The starting design was a 125-residue nanobody modelled against a DUF5318 domain-containing protein from Corynebacterium.

Target sequence: MFAYRYEISHEWARRQTLRDFHAGRLLLSDVCDADFLLRTASEFHGSPAERPCPICGGEMRDVKWVYGDALGRRANTARSEDEIDRLVAEVGPITVHFVEVCPECKWNYLCKAFTACPVG

Starting nanobody: QVQLQESGGGLVQAGGSLRLSCTTSGFTSSINVVSWFRQAPGEEREFVGAIWWGDGNTYYADSVKGRFTISRDNAKNTFYLQMNSLKTEDTAVYYCAAATIISEDRPWNGFKYYWGQGTQVTVSS

Backbone model:
């Protein structure tokens, strides 16, 4: 078992990015640049997002992207909750990035980060 | 410096099997994912499947799911595409591609791709 702790929210930065885009300070290619592998991971390992794409209005996916030195070659991958539970049990605390992805227009943004910690 | 080499292509009858190999060399950082693509004449390049390096998670296009399997041999820096129950519509040049993370700022979205030269698979009826 694990719990998410030490939330870092990026919602303020997300709003600023959207303001910059709508003001013309960022191009579409600057914000709608989700890589093919990120989009593929979102379809296979992601879950339906609660809110629509802020650019195109389409349905988004949320992906949990994991990091940590103890993960070695398993770092930088998309994971399910069950997989995160097993990883935390094996290696201890890891960083989890919640990334929203629009498969249609390629919008992507890191919305929040947590440390996934063993419960005990 | 970075090289991918496909092999194992050829002519096979429908219902048959082939195993393609993708040998990788020259990588200075770990490969994060290896993908297989295919391209038939006059068609756009189509995703076939991928394997993530870490735990070997695989995923496949619907058109090949259940028939194709991707695997790796860590000792030989080699990735395989096992193709079973081949159909004539599987005829294509098959490419392997390796992706590495190059962005420290956005590692979920900073992949660089390296492509092989392709190997022809022809499935006769």
């Amino acid at each position: 078992m694990f719990a998410y702790r030490y939330e870092i929210s990026h919602e303020w930065a997300r709003r600023q990015t959207l303001r910059d885009f709508h003001a013309g300070r960022l191009l579409l290619s600057d914000v709608c640049d989700a890589d093919f592998l990120l989009r593929t991971a979102s379809e296979f390992h992601g879950s339906p997002a609660e809110r629509p794409c802020p650019i195109c209005g389409g349905e988004m996916r949320d992906v949990k992207w994991v990091y940590g030195d103890a993960l070695g070659r398993r770092a930088n991958t998309a994971r399910s909750e069950d997989e995160i539970d097993r990883l935390v049990a094996e290696v201890g605390p890891i960083t989890v990035h919640f990334v929203e992805v629009c498969p249609e227009c390629k919008w992507n943004y890191l919305c929040k980060a947590f440390t996934a910690c063993p419960v005990g | 410096q970075v090289q991918l080499q496909e092999s194992g292509g050829g002519l096979v009858q429908a219902g048959g099997s082939l195993r393609l190999s993708c040998t990788t060399s020259g990588f200075t950082s770990s490969i994060n994912v290896v993908s297989w693509f295919r391209q038939a004449p006059g068609e756009e390049r189509e995703f076939v499947g991928a394997i993530w390096w870490g735990d070997g998670n695989t995923y496949y296009a619907d058109s090949v799911k259940g028939r194709f399997t991707i695997s790796r041999d860590n000792a030989k820096n080699t990735f395989y595409l096992q193709m079973n129950s081949l159909k004539t519509e599987d005829t294509a040049v098959y490419y392997c591609a390796a992706a590495t993370i190059i962005s420290e700022d956005r590692p979920w979205n900073g992949f660089k791709y390296y492509w092989g030269q392709g190997t022809q698979v022809t499935v006769s009826s």

Nothing here was measured; all structures and binding effects are computational predictions. Numbering runs sequentially along each chain, not by an antibody scheme.

The nanobody's CDR3 lay across the target's D33 to L38 stretch and reached its strand residues W65 and Y67. CDR2 met target R73, R79 and E83, while framework F37 and F47 rested against the target helix carrying F36. Each variant was made from, and compared with, the best design so far, which I call the template.

## Variant 1: I101L and R106N

In the computational screen, I101L with R106N was predicted to weaken binding greatly. In CDR3, I101 had rested against target N76, while R106 formed a salt bridge with target D33 and a hydrogen bond to target N108. The variant could not be placed reliably. Losing the charge pair is a plausible cause, but neither mutation was tested alone.

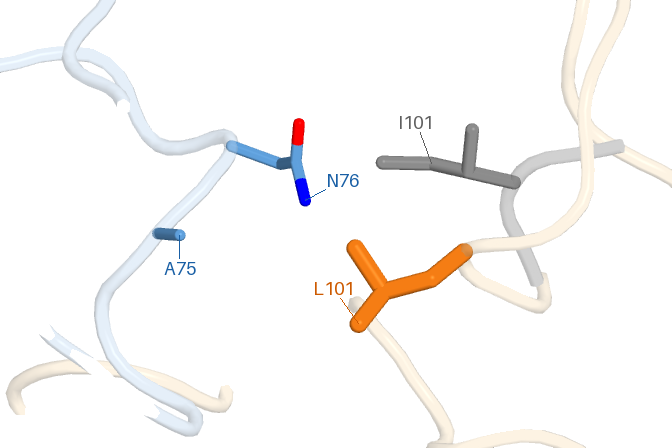
I101L near target A75 and N76, laid onto the template's pose, with the old side chain gray, the new one orange and target residues blue. In every panel, a dashed line is a polar contact in that particular model; only those that persist from model to model count as bonds in the text.

## Variant 2: N32L

With N32L, the nanobody was predicted to grip the target better. In CDR1, asparagine had only grazed target N76, whereas leucine settled against it, probably filling the space more fully. Nearby, binder W52 gained a hydrogen bond to target H45, and binder D55 met target R74 and lost its unfavorable proximity to target E83. This became the template.

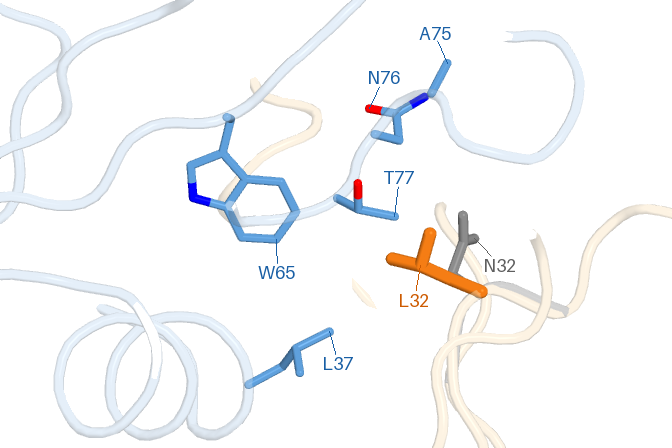
N32L beside target L37, W65 and N76.

## Variant 3: N109G and F111L

The N109G and F111L variant was computed to bind far less tightly than the template. Binder N109 had hydrogen-bonded to target D33, N108 and the backbone of D33 and D35, while binder F111 lay against target D35, L37 and W65. No dependable binding mode emerged. Removing a polar side chain and an aromatic ring together probably stripped this patch, though their shares cannot be separated.

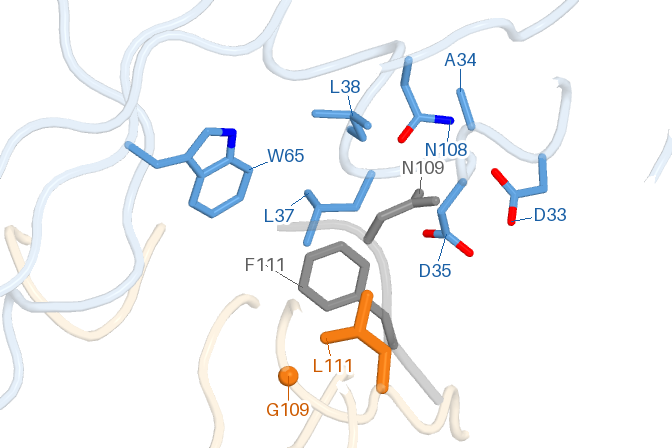
N109G and F111L, laid onto the template's pose, among target D33, D35, L37 and W65.

## Variant 4: Y113R

The expectation from modelling was that Y113R weakened binding severely. This CDR3 tyrosine had leaned on target D35 and hydrogen-bonded both to it and to the backbone of target L37. Arginine might seem a natural partner for aspartate, but the complex became uncertain, suggesting that charge could not replace the tyrosine's geometry.

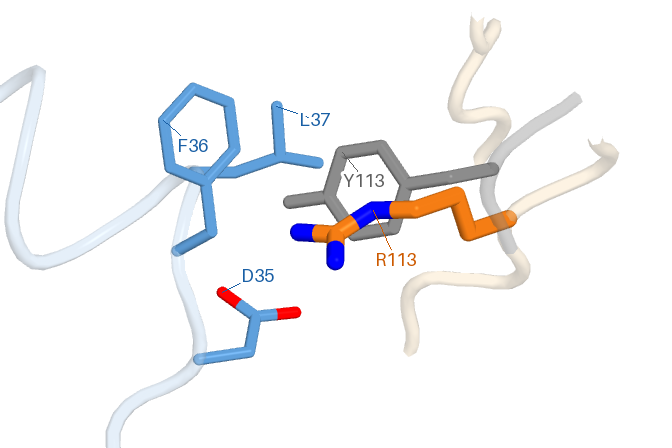
Y113R beside target D35, F36 and L37.

## Variant 5: A99W

A99W left the predicted hold much looser than the template's. This CDR3 alanine had only brushed target L37, and with tryptophan the nanobody found no convincing position. A light contact need not mean spare room, and the indole probably crowded its neighbors.

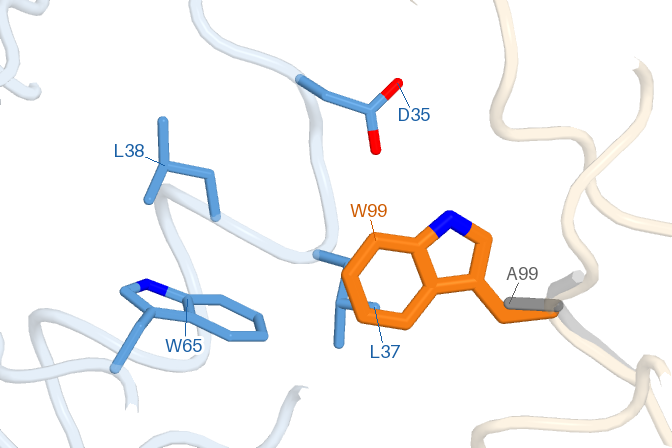
A99W, laid onto the template's pose, near target D35, L37, L38 and W65.

## Variant 6: N109H

On evaluation, N109H was predicted to bind far more weakly. The asparagine had tucked against target A34 and L38 while bonding to the nearby target backbone; histidine gave no trustworthy arrangement. Its ring can form hydrogen bonds too, so I infer that the site needed the amide's size and shape, consistent with the earlier glycine variant.

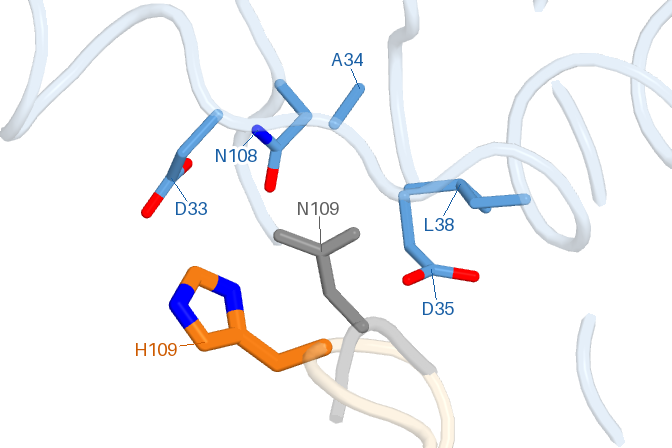
N109H among target D33, A34, D35, L38 and N108.

## Variant 7: I101P and G110N

The screen predicted that I101P with G110N strengthened binding. Proline touched target N76 less than isoleucine had, and binder position 110 made no persistent contact before or after. The backbone of binder P107 gained a hydrogen bond to target N76, while binder N109 lost one to target D33. Both mutations restrict backbone freedom, so they may have steadied CDR3, but neither can be credited alone. Both joined N32L in the template.

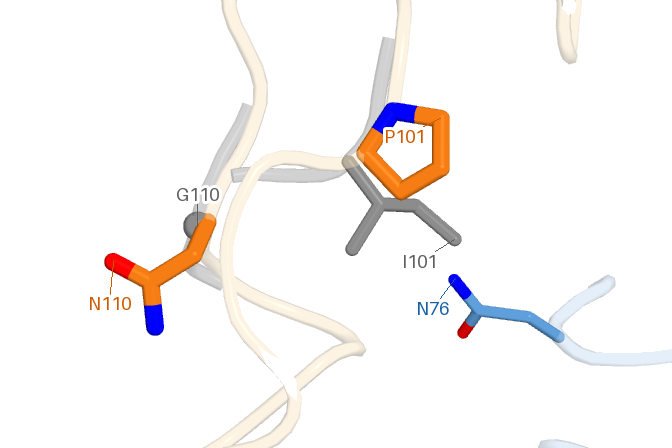
I101P and G110N with target N76.

## Variant 8: N57K

With N57K, the modelled grip was about the same. In CDR2, a hydrogen bond to target E83 became a salt bridge. The cost of desolvating and ordering lysine may have offset the attraction, and the template kept N57.

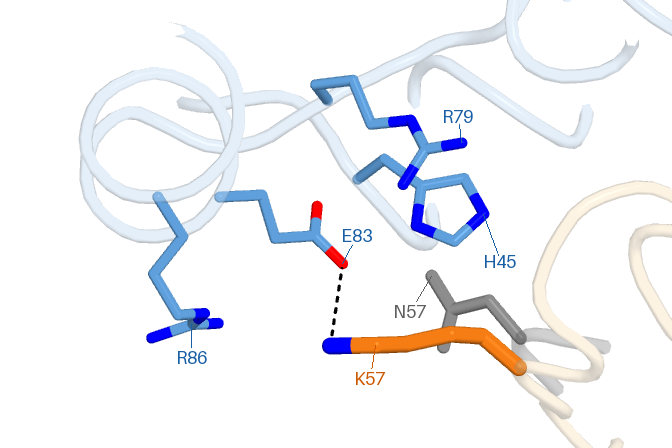
N57K near target H45, R79, E83 and R86.

## Variant 9: F111M

The F111M variant was predicted to bind much less tightly than the template. Phenylalanine had spanned target D35, L37 and W65, but methionine reached only L37. Although binder F47 picked up target T40, a flexible hydrophobic chain was apparently a poor substitute for the broad ring.

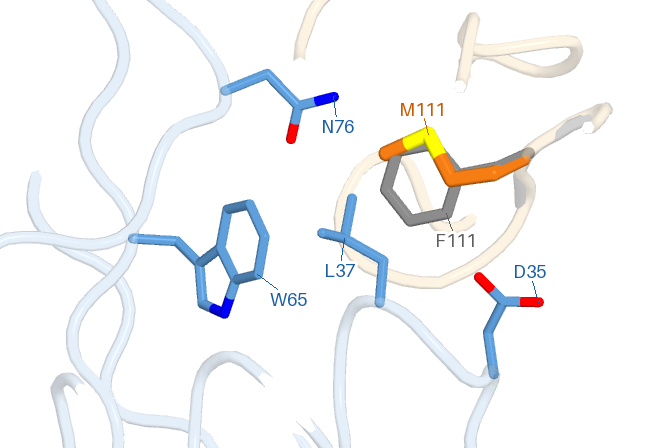
F111M beside target D35, L37 and W65.

## Variant 10: Y113L

Y113L was expected to weaken binding sharply. The model offered no reliable placement. Leucine is shorter and has no hydroxyl, so it presumably could not reproduce the tyrosine's hydrogen bonds to target D35 and the L37 backbone.

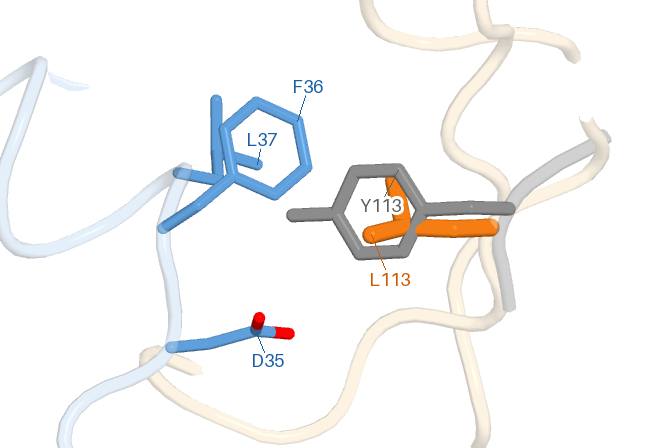
Y113L near target D35, F36 and L37.

## Variant 11: V33A and N57D

V33A with N57D left the computed hold about as it was. Alanine kept little of valine's contact with target L37, and aspartate replaced the hydrogen bond to target E83 with a like-charge encounter. New contacts may have compensated: the backbones of binder T28 and W108 bonded to target R73 and Y67 respectively, and binder Y59 met target T40. Neither mutation was kept.

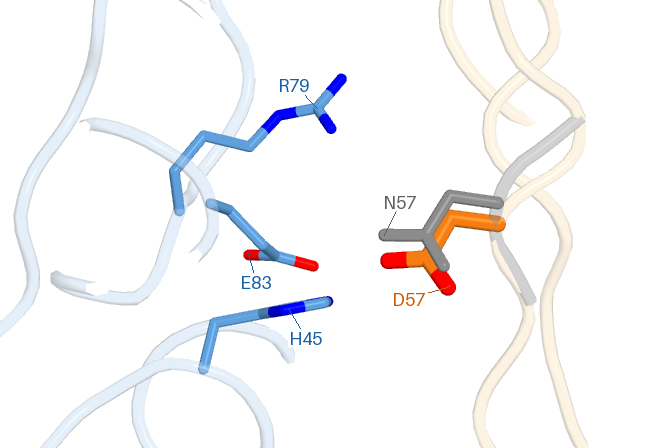
N57D near target H45, R79 and E83.

## Variant 12: W53Q and D55Q

Evaluated together, W53Q and D55Q gave far weaker predicted binding. Binder position 53 lost its contact with target R73, while position 55 left target R74 and traded its salt bridge with target R79 for a hydrogen bond and packing. Binder I31 and W52 also lost hydrogen bonds, though others gained contacts. These arginines seem to prefer an aromatic face and a negative charge, but the two effects were not separated.

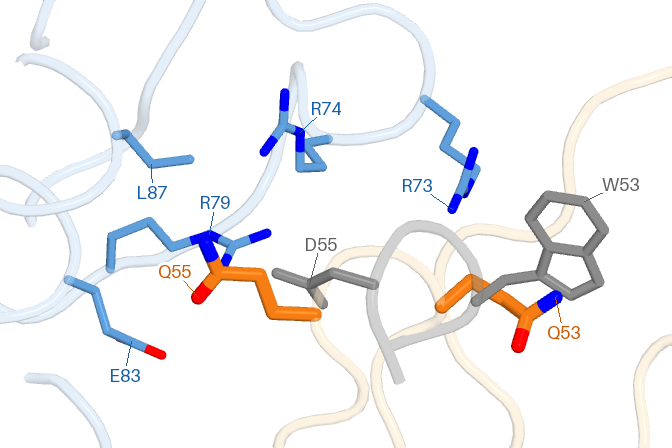
W53Q and D55Q among target R73, R74, R79 and E83.

## Variant 13: P107S

In the screen, P107S was predicted to weaken binding. Proline had sat against target Y67, with its backbone bonded to target N76. Serine replaced both contacts with a hydrogen bond to Y67, which apparently did not repay the lost packing and rigidity.

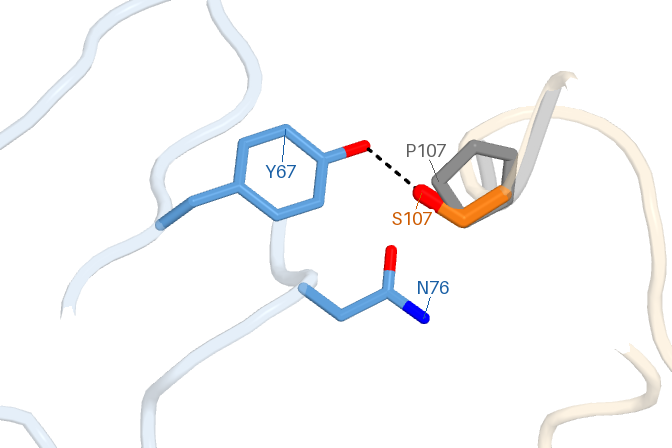
P107S beside target Y67 and N76.

## Variant 14: Y113F

With Y113F, the predicted grip was far worse. The ring lay against target F36 and L37, but the hydrogen bonds to target D35 and the L37 backbone were gone, as was binder I31's bond to target R73. New backbone bonds from binder N110 and F111 to target D35 did not compensate. Only the hydroxyl was removed, so its absence plausibly also explains the arginine and leucine results.

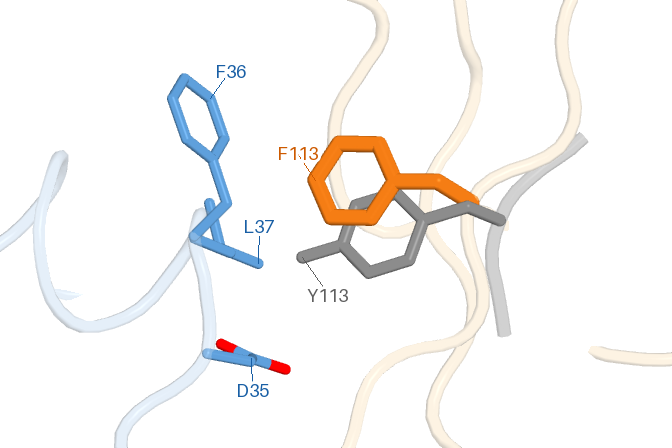
Y113F with target D35, F36 and L37.

## Variant 15: I31D

The I31D variant was computed to bind far less tightly than the template. In CDR1, a backbone hydrogen bond to target R73 gave way to a salt bridge, and binder W53 lost contact with that arginine. Aspartate may have drawn R73 out of a better arrangement.

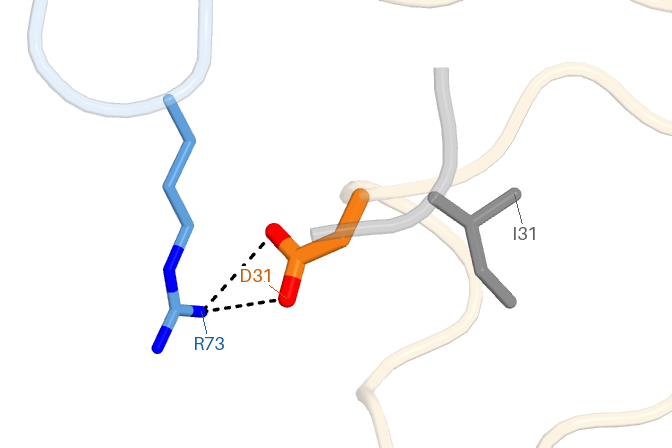
I31D beside target R73, with the old binder laid onto the new pose.

## Variant 16: N57Y

N57Y was expected to leave binding essentially unchanged. Tyrosine kept the hydrogen bond to target E83 and added packing against target H45 and E83. The contacts do not explain why this brought no gain, and the template stayed.

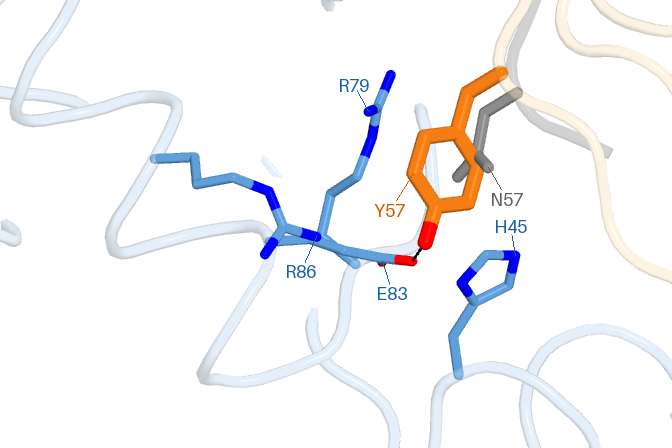
N57Y near target H45, R79, E83 and R86.

## The final design and the target's preferences

The best design carried N32L, I101P and G110N. It was predicted to bind far better than the start, with a confidently modelled interface.

Final nanobody: QVQLQESGGGLVQAGGSLRLSCTTSGFTSSILVVSWFRQAPGEEREFVGAIWWGDGNTYYADSVKGRFTISRDNAKNTFYLQMNSLKTEDTAVYYCAAATPISEDRPWNNFKYYWGQGTQVTVSS

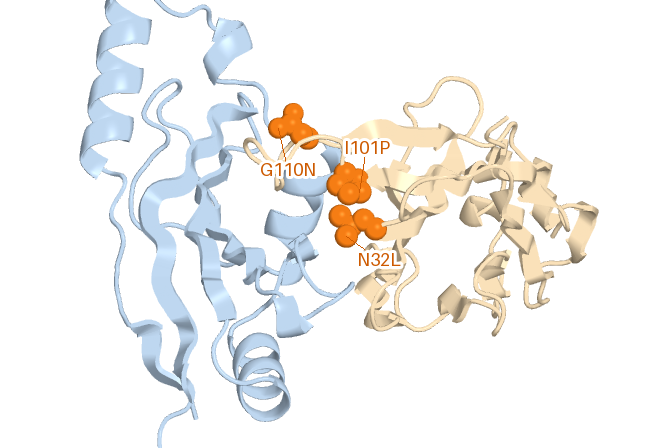
The final complex, with the target pale blue, the binder pale orange and side chains that differ from the start as orange spheres.

The predictions favor a closely fitted CDR3 over the target's D33 to L38 stretch: a compact amide at binder position 109, an aromatic ring at 111 and tyrosine, with its hydroxyl, at 113. They also favor proline at 107 against target Y67. Paired mutations suggest keeping binder R106 opposite target D33, and binder W53 and D55 against the target's arginines. Binder W52 and W108 made broad contacts but were never varied.

The predicted gains came from around that core, with leucine at binder position 32 and the P101 and N110 pair, while position 57 tolerated varied chemistry without benefit. The models argue against bulk at binder position 99, aspartate at 31, and trading established packing for a new salt bridge or hydrogen bond.